Q: The target is the small ribosomal subunit protein bS6c from Cyanidiaceae: MKTQMKKPWIEYELMWLIRPDLNQEEIKKEIEAVMKVLEESRRVQLNGKTTRKLAYKIGKYEEGHYVQMEFDGYGRIVKKLEKYLQVNEKGLRYMILRK

The starting design is a 79-residue minibinder: DPNYEPLTFLVPPGQMSVRDAAALARRVAREAGFEDVRVETEEPEEEDEDDPGASYAYVTIRRRRAQRDKMLVLEALGQ

Computed backbone of the complex, before any changes:
């Protein structure tokens, strides 16, 4: 039998915008928390972080910390991440991209 | 095709409908001044009983040039 019995790994990318009032150590802790949420993934990679002015204001904020990560996942892993980011008060926006 | 680059993003249930996400994606692309933009939607797959909630809808933005402004999309469409 050659039936695929487990889900294939899919390449995802997280774009995450964090409140500008967090310092670099706080940003690092938030990145580490996301890595913990993604512990089931076979691959998690921080691609970069940078502070930038926003093209669209979000509430009163005119800037934010952009964090870009890549990870391999499937439905359960993506669900865990999405739920965590949705309730994380330090985040302004997130978007999960499928590669 | 090196002249067209996809940007495929997940649409969480309950945050924004796929139709609304696609409409906003078209508006964002137009405001950025791109012509010949294509927006495609993917309906979620049937839920897997072993991994409920695993299926998501997706929206794919394709544009004529390989220029992506993920930050603009994130700011406008992100959750």
């Amino acid at each position: 039998m050659k039936t695929q019995m487990k889900k294939p790994w899919i390449e995802y990318e997280l774009m995450w915008l964090i409140r500008p009032d967090l310092n670099q150590e706080e940003i690092k802790k938030e990145i580490e928390a996301v890595m913990k949420v993604l512990e089931e993934s076979r691959r998690v990679q921080l691609n970069g972080k940078t502070t930038r002015k926003l093209a669209y204001k979000i509430g009163k904020y005119e800037e934010g910390h952009y964090v870009q990560m890549e990870f391999d996942g499937y439905g359960r892993i993506v669900k865990k991440l999405e739920k965590y980011l949705q309730v994380n008060e330090k985040g302004l926006r997130y978007m999960i991209l499928r590669k | 095709d090196p002249n067209y680059e996809p940007l495929t993003f997940l649409v969480p249930p309950g945050q924004m409908s796929v139709r609304d996400a696609a409409a906003l994606a078209r508006r964002v692309a137009r405001e950025a001044g791109f012509e010949d933009v294509r927006v495609e939607t993917e309906e979620p797959e049937e839920e897997d009983e072993d991994d409920p909630g695993a299926s998501y809808a997706y929206v794919t933005i394709r544009r004529r040039r390989a220029q992506r402004d993920k930050m603009l999309v994130l700011e406008a469409l992100g959750q």

What is the site like?

A: It centres on a target sheet, with exposed hydrophobic side chains such as M15, M95 and L97 among charged ones such as R52 and R98. A helix carrying V78 and E82 lies to one side, and a loop carrying Y56 to the other. The binder's first strand pairs with target I96 and R98, while its second helix lies across the sheet. All structures and outcomes here are computed, not measured by experiment.

Q: Each step is compared with the best design so far, the reference. Does binding survive E to Q at position 42 intact?

A: No, it is predicted to weaken sharply. Binder E42, in the second strand, forms a salt bridge with target R98. Glutamine has a similar shape but no charge, and the variant finds no reliable placement. The charge pairing may matter in this particular arrangement. The starting design remains the reference.

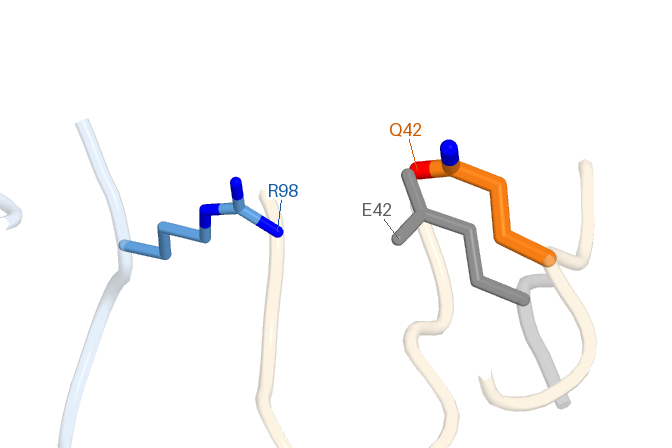
E to Q at position 42 near target R98, with the old side chain gray, the new one orange and target residues blue. Throughout, dashed lines are the polar contacts of just the one model drawn; the text counts only contacts that most of the models share.

Q: With P to F at position 12 and D to G at 51, is binding tightened or loosened?

A: Tightened, by the look of the prediction. Both are loop positions. Proline touches only target E82, whereas phenylalanine also reaches V78, K79 and I96, plausibly covering more hydrophobic surface. Glycine gives up the aspartate's contacts with target K7, G75 and R76, and its backbone hydrogen-bonds to K79. This step cannot divide the credit, and both swaps enter the reference.

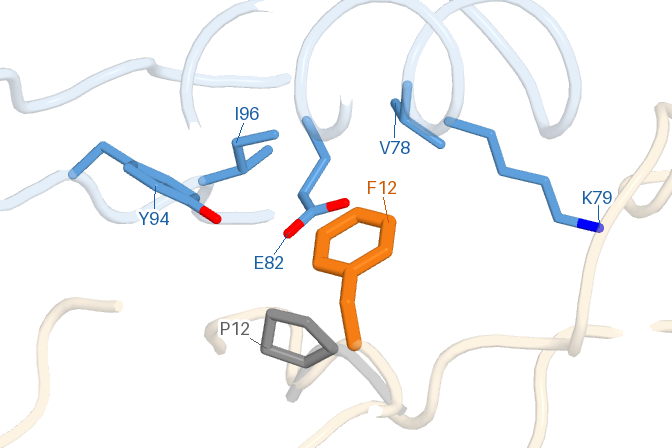
P to F at position 12, with target V78, K79, E82, Y94 and I96.

Q: Is it correct that the variant with E to K at position 42 and D to E at 48 outperforms the reference?

A: Incorrect; predicted performance is on par. Lysine loses the salt bridge to target R98, but the longer acid at loop position 48 forms its own and hydrogen-bonds to target Y12. One acid may be standing in for the other. Neither swap is kept.

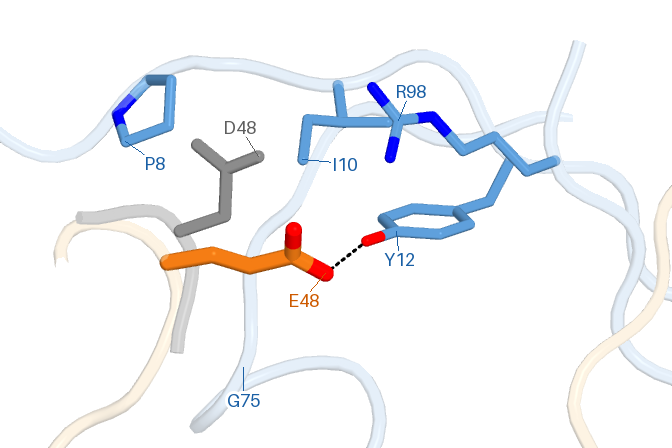
D to E at position 48, with target P8, I10, Y12, G75 and R98.

Q: Does binding survive Y to F at position 4, A to F at 21, F to M at 34 and D to G at 36?

A: Yes, and it is predicted to improve. These residues, in the first strand, first helix and loops, have no lasting target contact before or after. Elsewhere, binder L10 gains contact with target R98 and binder Q15 with target Y94, while some loop contacts fade. The effect seems indirect and cannot be assigned to one swap. All four carry forward.

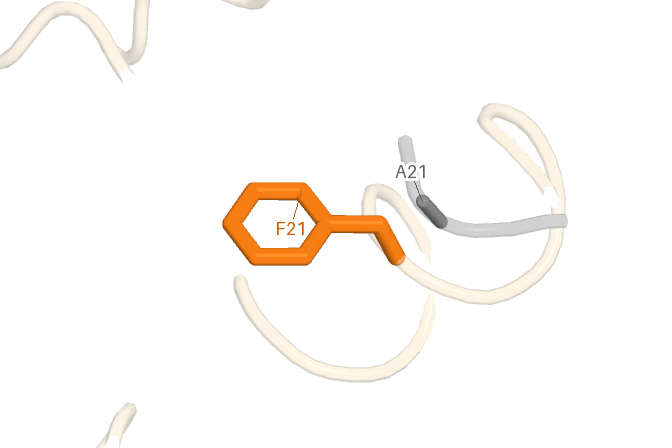
A to F at position 21, with no target residue close enough to draw.

Q: With F to S at position 12, is binding tightened or loosened?

A: Greatly loosened, the prediction suggests. Serine hydrogen-bonds to target E82 but gives up the ring's packing against V78, E82 and I96. Since phenylalanine also features in the gain over proline, this patch appears to want hydrophobic bulk more than a polar partner. F12 stays.

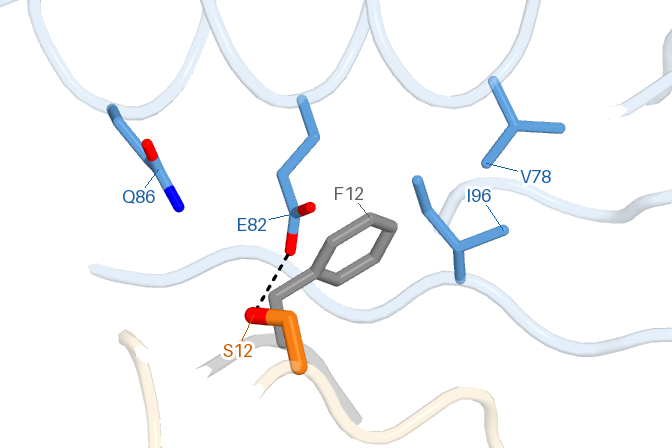
F to S at position 12, with target V78, E82, Q86 and I96.

Q: Does the variant with T to V at position 60 outperform the reference?

A: It does, by a wide predicted margin. Neither side chain at this third-strand position holds a target contact. Valine replaces a hydroxyl with a methyl and suits strands, so it may steady the binder's fold. Binder P52 now meets target V78, binder Y56 meets target R98, and binder Q67 hydrogen-bonds to target Q68. The salt bridge from binder E42 disappears, so it is evidently not always needed. V60 joins the reference.

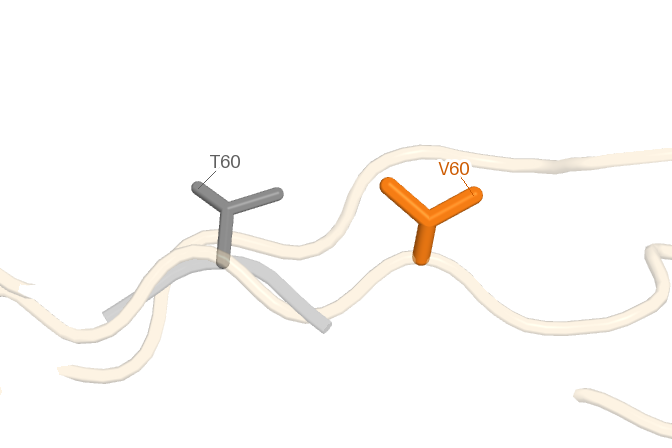
T to V at position 60, with the old binder laid onto the new pose and no target residue near enough to draw.

Q: Does binding survive E to P at position 5 and S to A at 17 intact?

A: No, it weakens in the prediction. Neither position keeps a target contact in either design, so contacts do not explain the loss. Proline lacks a backbone NH and might disturb the first strand, but the loop swap at 17 could also be responsible. Both are dropped.

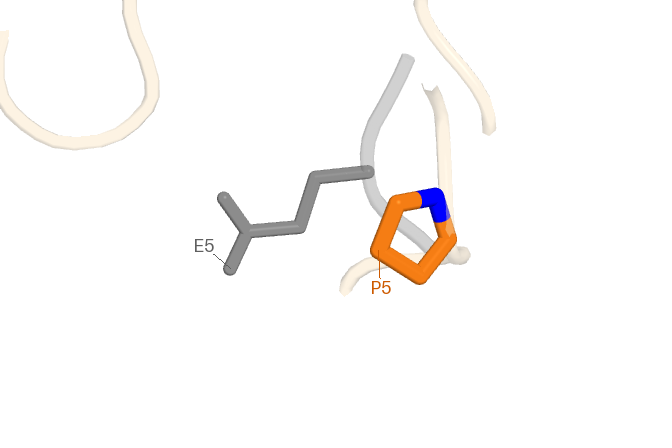
E to P at position 5, with no target residue within drawing range.

Q: With P to A at position 44 and D to H at 69, is binding tightened or loosened?

A: Tightened, as modelled. Position 44 is in a loop and 69 in the second helix, and neither engages the target before or after. Binder L77 gains packing against target R93, while binder R68 comes near the like-charged target R52. These changes offer no clear explanation. Both swaps are kept.

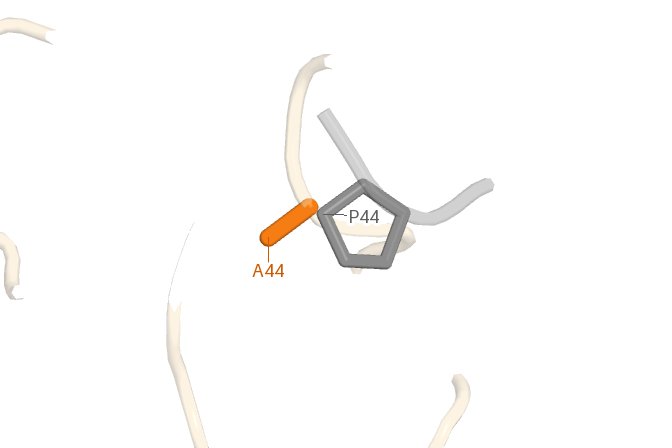
P to A at position 44, with no target residue close enough to show.

Q: Take L to W at positions 10 and 74, P to E at 52 and G to E at 53. Does this variant outperform the reference?

A: No, it is predicted to underperform badly, with no dependable pose. In the reference, binder L10 lies against target Y12 and I96 through R98, and binder L74 nestles among target M15, L17, Y66 and R93 through M95. Tryptophan may be too large for these spots. The loop swaps also add charge where the binder approaches target V78 and K79, so the blame cannot be isolated. None is kept.

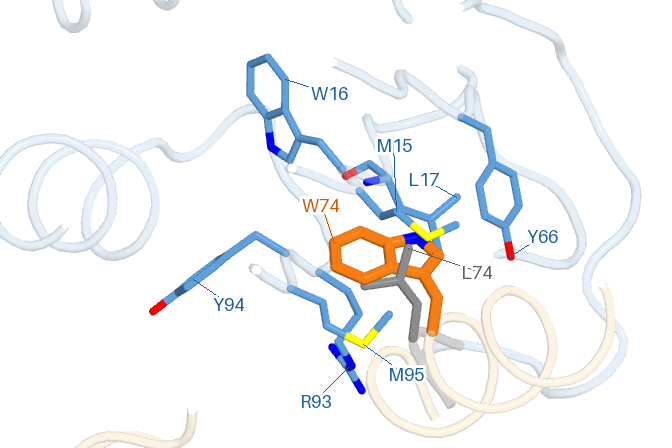
L to W at position 74, laid onto the earlier design's pose, with target M15, W16, L17, Y66, R93, Y94 and M95.

Q: Does binding survive T to A at position 8 and R to Q at 68 intact?

A: Yes, intact, according to the prediction. Alanine preserves the first strand's packing and backbone hydrogen bond with target R98, and that bond needs no particular side chain. Glutamine removes the positive charge near target R52, without evident net benefit. The reference stands.

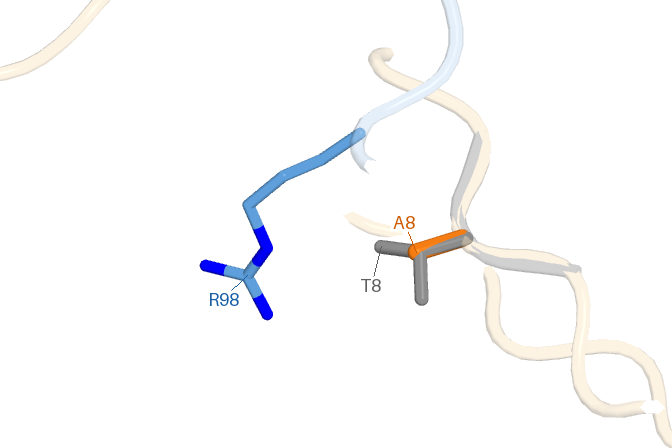
T to A at position 8, beside target R98.

Q: With Q to F at position 15, D to S at 50, Y to D at 58 and E to L at 75, is binding tightened or loosened?

A: Much loosened, it appears, with no convincing pose predicted. In the reference, binder E75 on the second helix hydrogen-bonds to target Y66 and the backbone of A55 and Y56, which a leucine side chain cannot do. Phenylalanine likewise cannot replace binder Q15's bond to target Y94. Binder D50 bonds to target G75 through its backbone, and binder Y58 only grazes target R98. Lost hydrogen bonds are a plausible cause, though no swap is isolated. All are discarded.

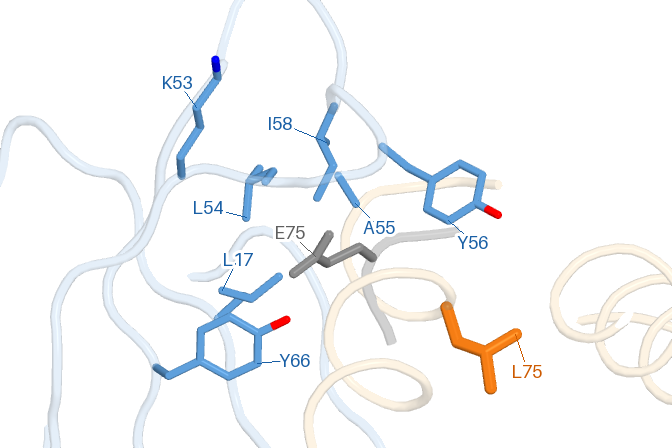
E to L at position 75, laid onto the earlier design's pose, with target L17, K53, L54, A55, Y56, I58 and Y66.

Q: Is it correct that L to I at position 72 with E to D at 75 outperforms the reference?

A: Incorrect; the two are predicted to be level. The shorter acid keeps the bond to target A55, loses those to Y56 and Y66, and gains a salt bridge with R52, perhaps an even trade. Position 72, on the same helix, shifts its packing from target Y56 to A55. Neither swap is adopted.

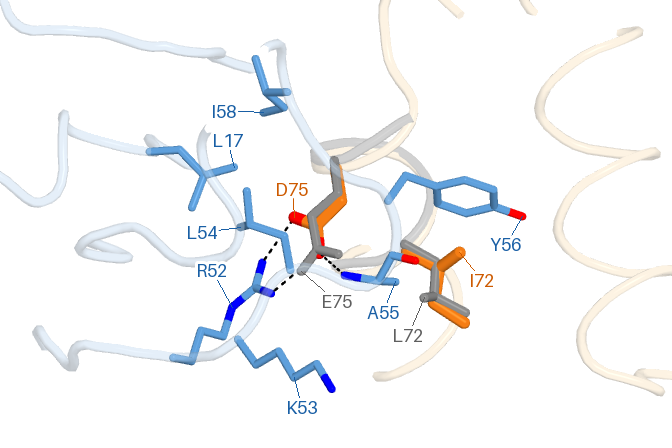
E to D at position 75 and L to I at 72, with target L17, R52, K53, L54, A55, Y56 and I58.

Q: Does binding survive P to D at position 52 and M to L at 71?

A: Yes, it is expected to hold about steady. Aspartate touches target V78 as proline does. Leucine, in the second helix, retains methionine's packing against target R52 and Y66 and adds M15, though the backbone bond to Y66 goes. Similar hydrophobic bulk seems to serve at 71. The reference is unchanged.

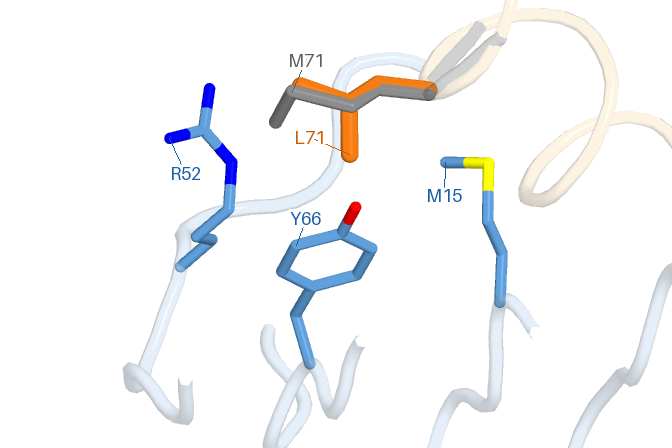
M to L at position 71, with target M15, R52 and Y66.

Q: With G to K at position 53 and E to R at 75, is binding tightened or loosened?

A: Loosened, going by the prediction. Arginine still rests against target L54, Y56 and Y66 and bonds to the Y56 backbone, but loses the bonds to A55 and Y66. A hydrogen-bond acceptor probably suits this spot better. Lysine at 53 loses glycine's faint contact with target K79 and may contribute too. Neither carries forward.

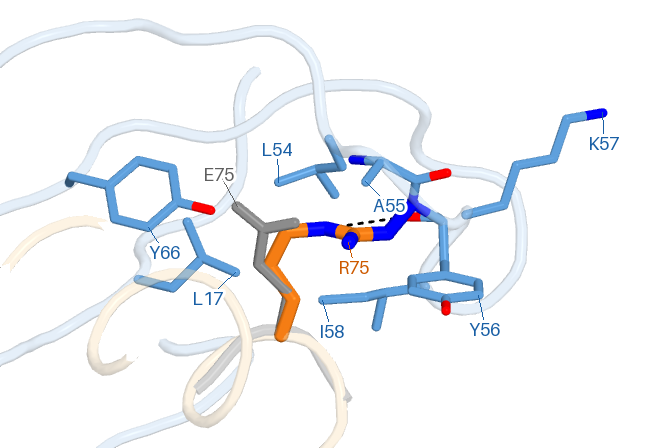
E to R at position 75, with target L17, L54, A55, Y56, K57, I58 and Y66.

Q: Take L to I at position 74, E to Y at 75, A to I at 76 and L to E at 77. Does this variant outperform the reference?

A: No, it is predicted to fall far short. The pose shifts, and binder I74 and Y75 largely lose touch with the target. Binder I76 takes over much of L74's site, while binder E77 bonds to target A55 and Y66 as E75 does in the reference. This suggests those sites favor a hydrophobic residue and an acid, but the shift costs contacts elsewhere, including binder V28 against target Y56. The swaps are dropped.

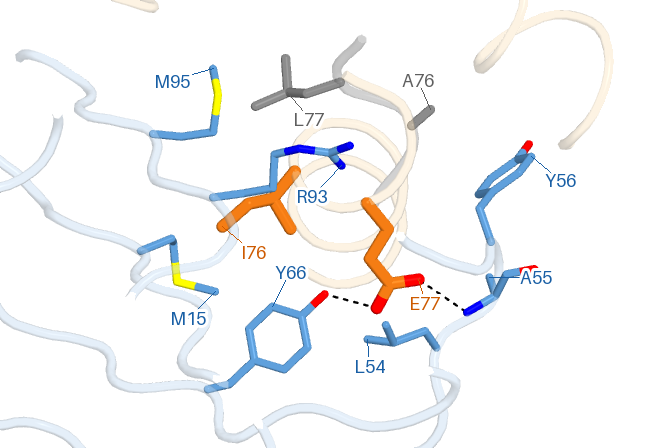
L to E at position 77 and A to I at 76, with the old binder laid onto the new pose and target M15, L54, A55, Y56, Y66, R93 and M95.

Q: Does binding survive R to Y at position 68 intact?

A: Yes, it is predicted to be about the same. Tyrosine removes the like charge near target R52 and just brushes A55. Together with the glutamine variant, this suggests the repulsion costs little. R68 stays.

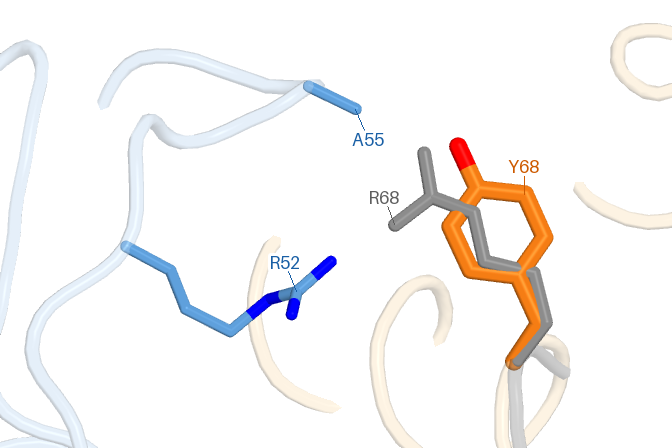
R to Y at position 68, with target R52 and A55.

Q: Which design is best overall?

A: The one from the step at positions 44 and 69, predicted to bind far better than the start, with a confidently modelled interface. It carries F4, F12, F21, M34, G36, A44, G51, V60 and H69: DPNFEPLTFLVFPGQMSVRDFAALARRVAREAGMEGVRVETEEAEEEDEDGPGASYAYVVIRRRRAQRHKMLVLEALGQ

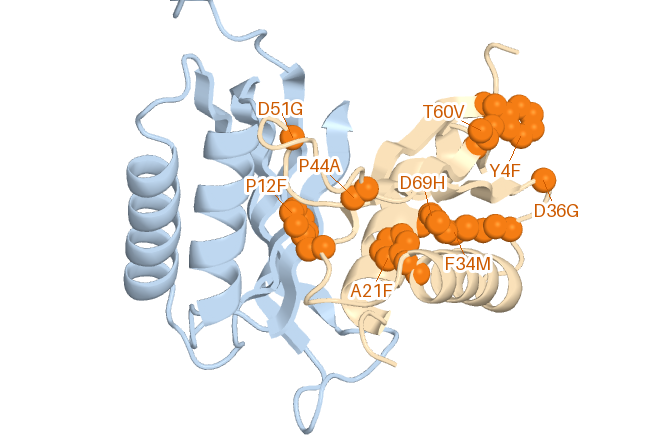
The whole final complex, with the target pale blue, the binder pale orange and side chains that differ from the start as orange spheres.

Q: What does this target want from a binder?

A: The predictions favor a strand that pairs through binder positions 8 and 10 with target R98 and I96, and a large hydrophobic side chain at 12 covering target V78 and I96. On the second helix, they favor K70 beside target E13, medium-sized hydrophobic residues at 71 and 74, and an acid at 75 facing the target loop around A55. Away from the interface, valine at 60 is strongly favored over threonine, while 68 tolerates variety.

The predictions argue against a small polar residue at 12, and against neutralizing E42 while it pairs with target R98. Less firmly, since these swaps come in groups, they disfavor tryptophan at 10 and 74, proline at 5, and hydrophobic or positive side chains at 75.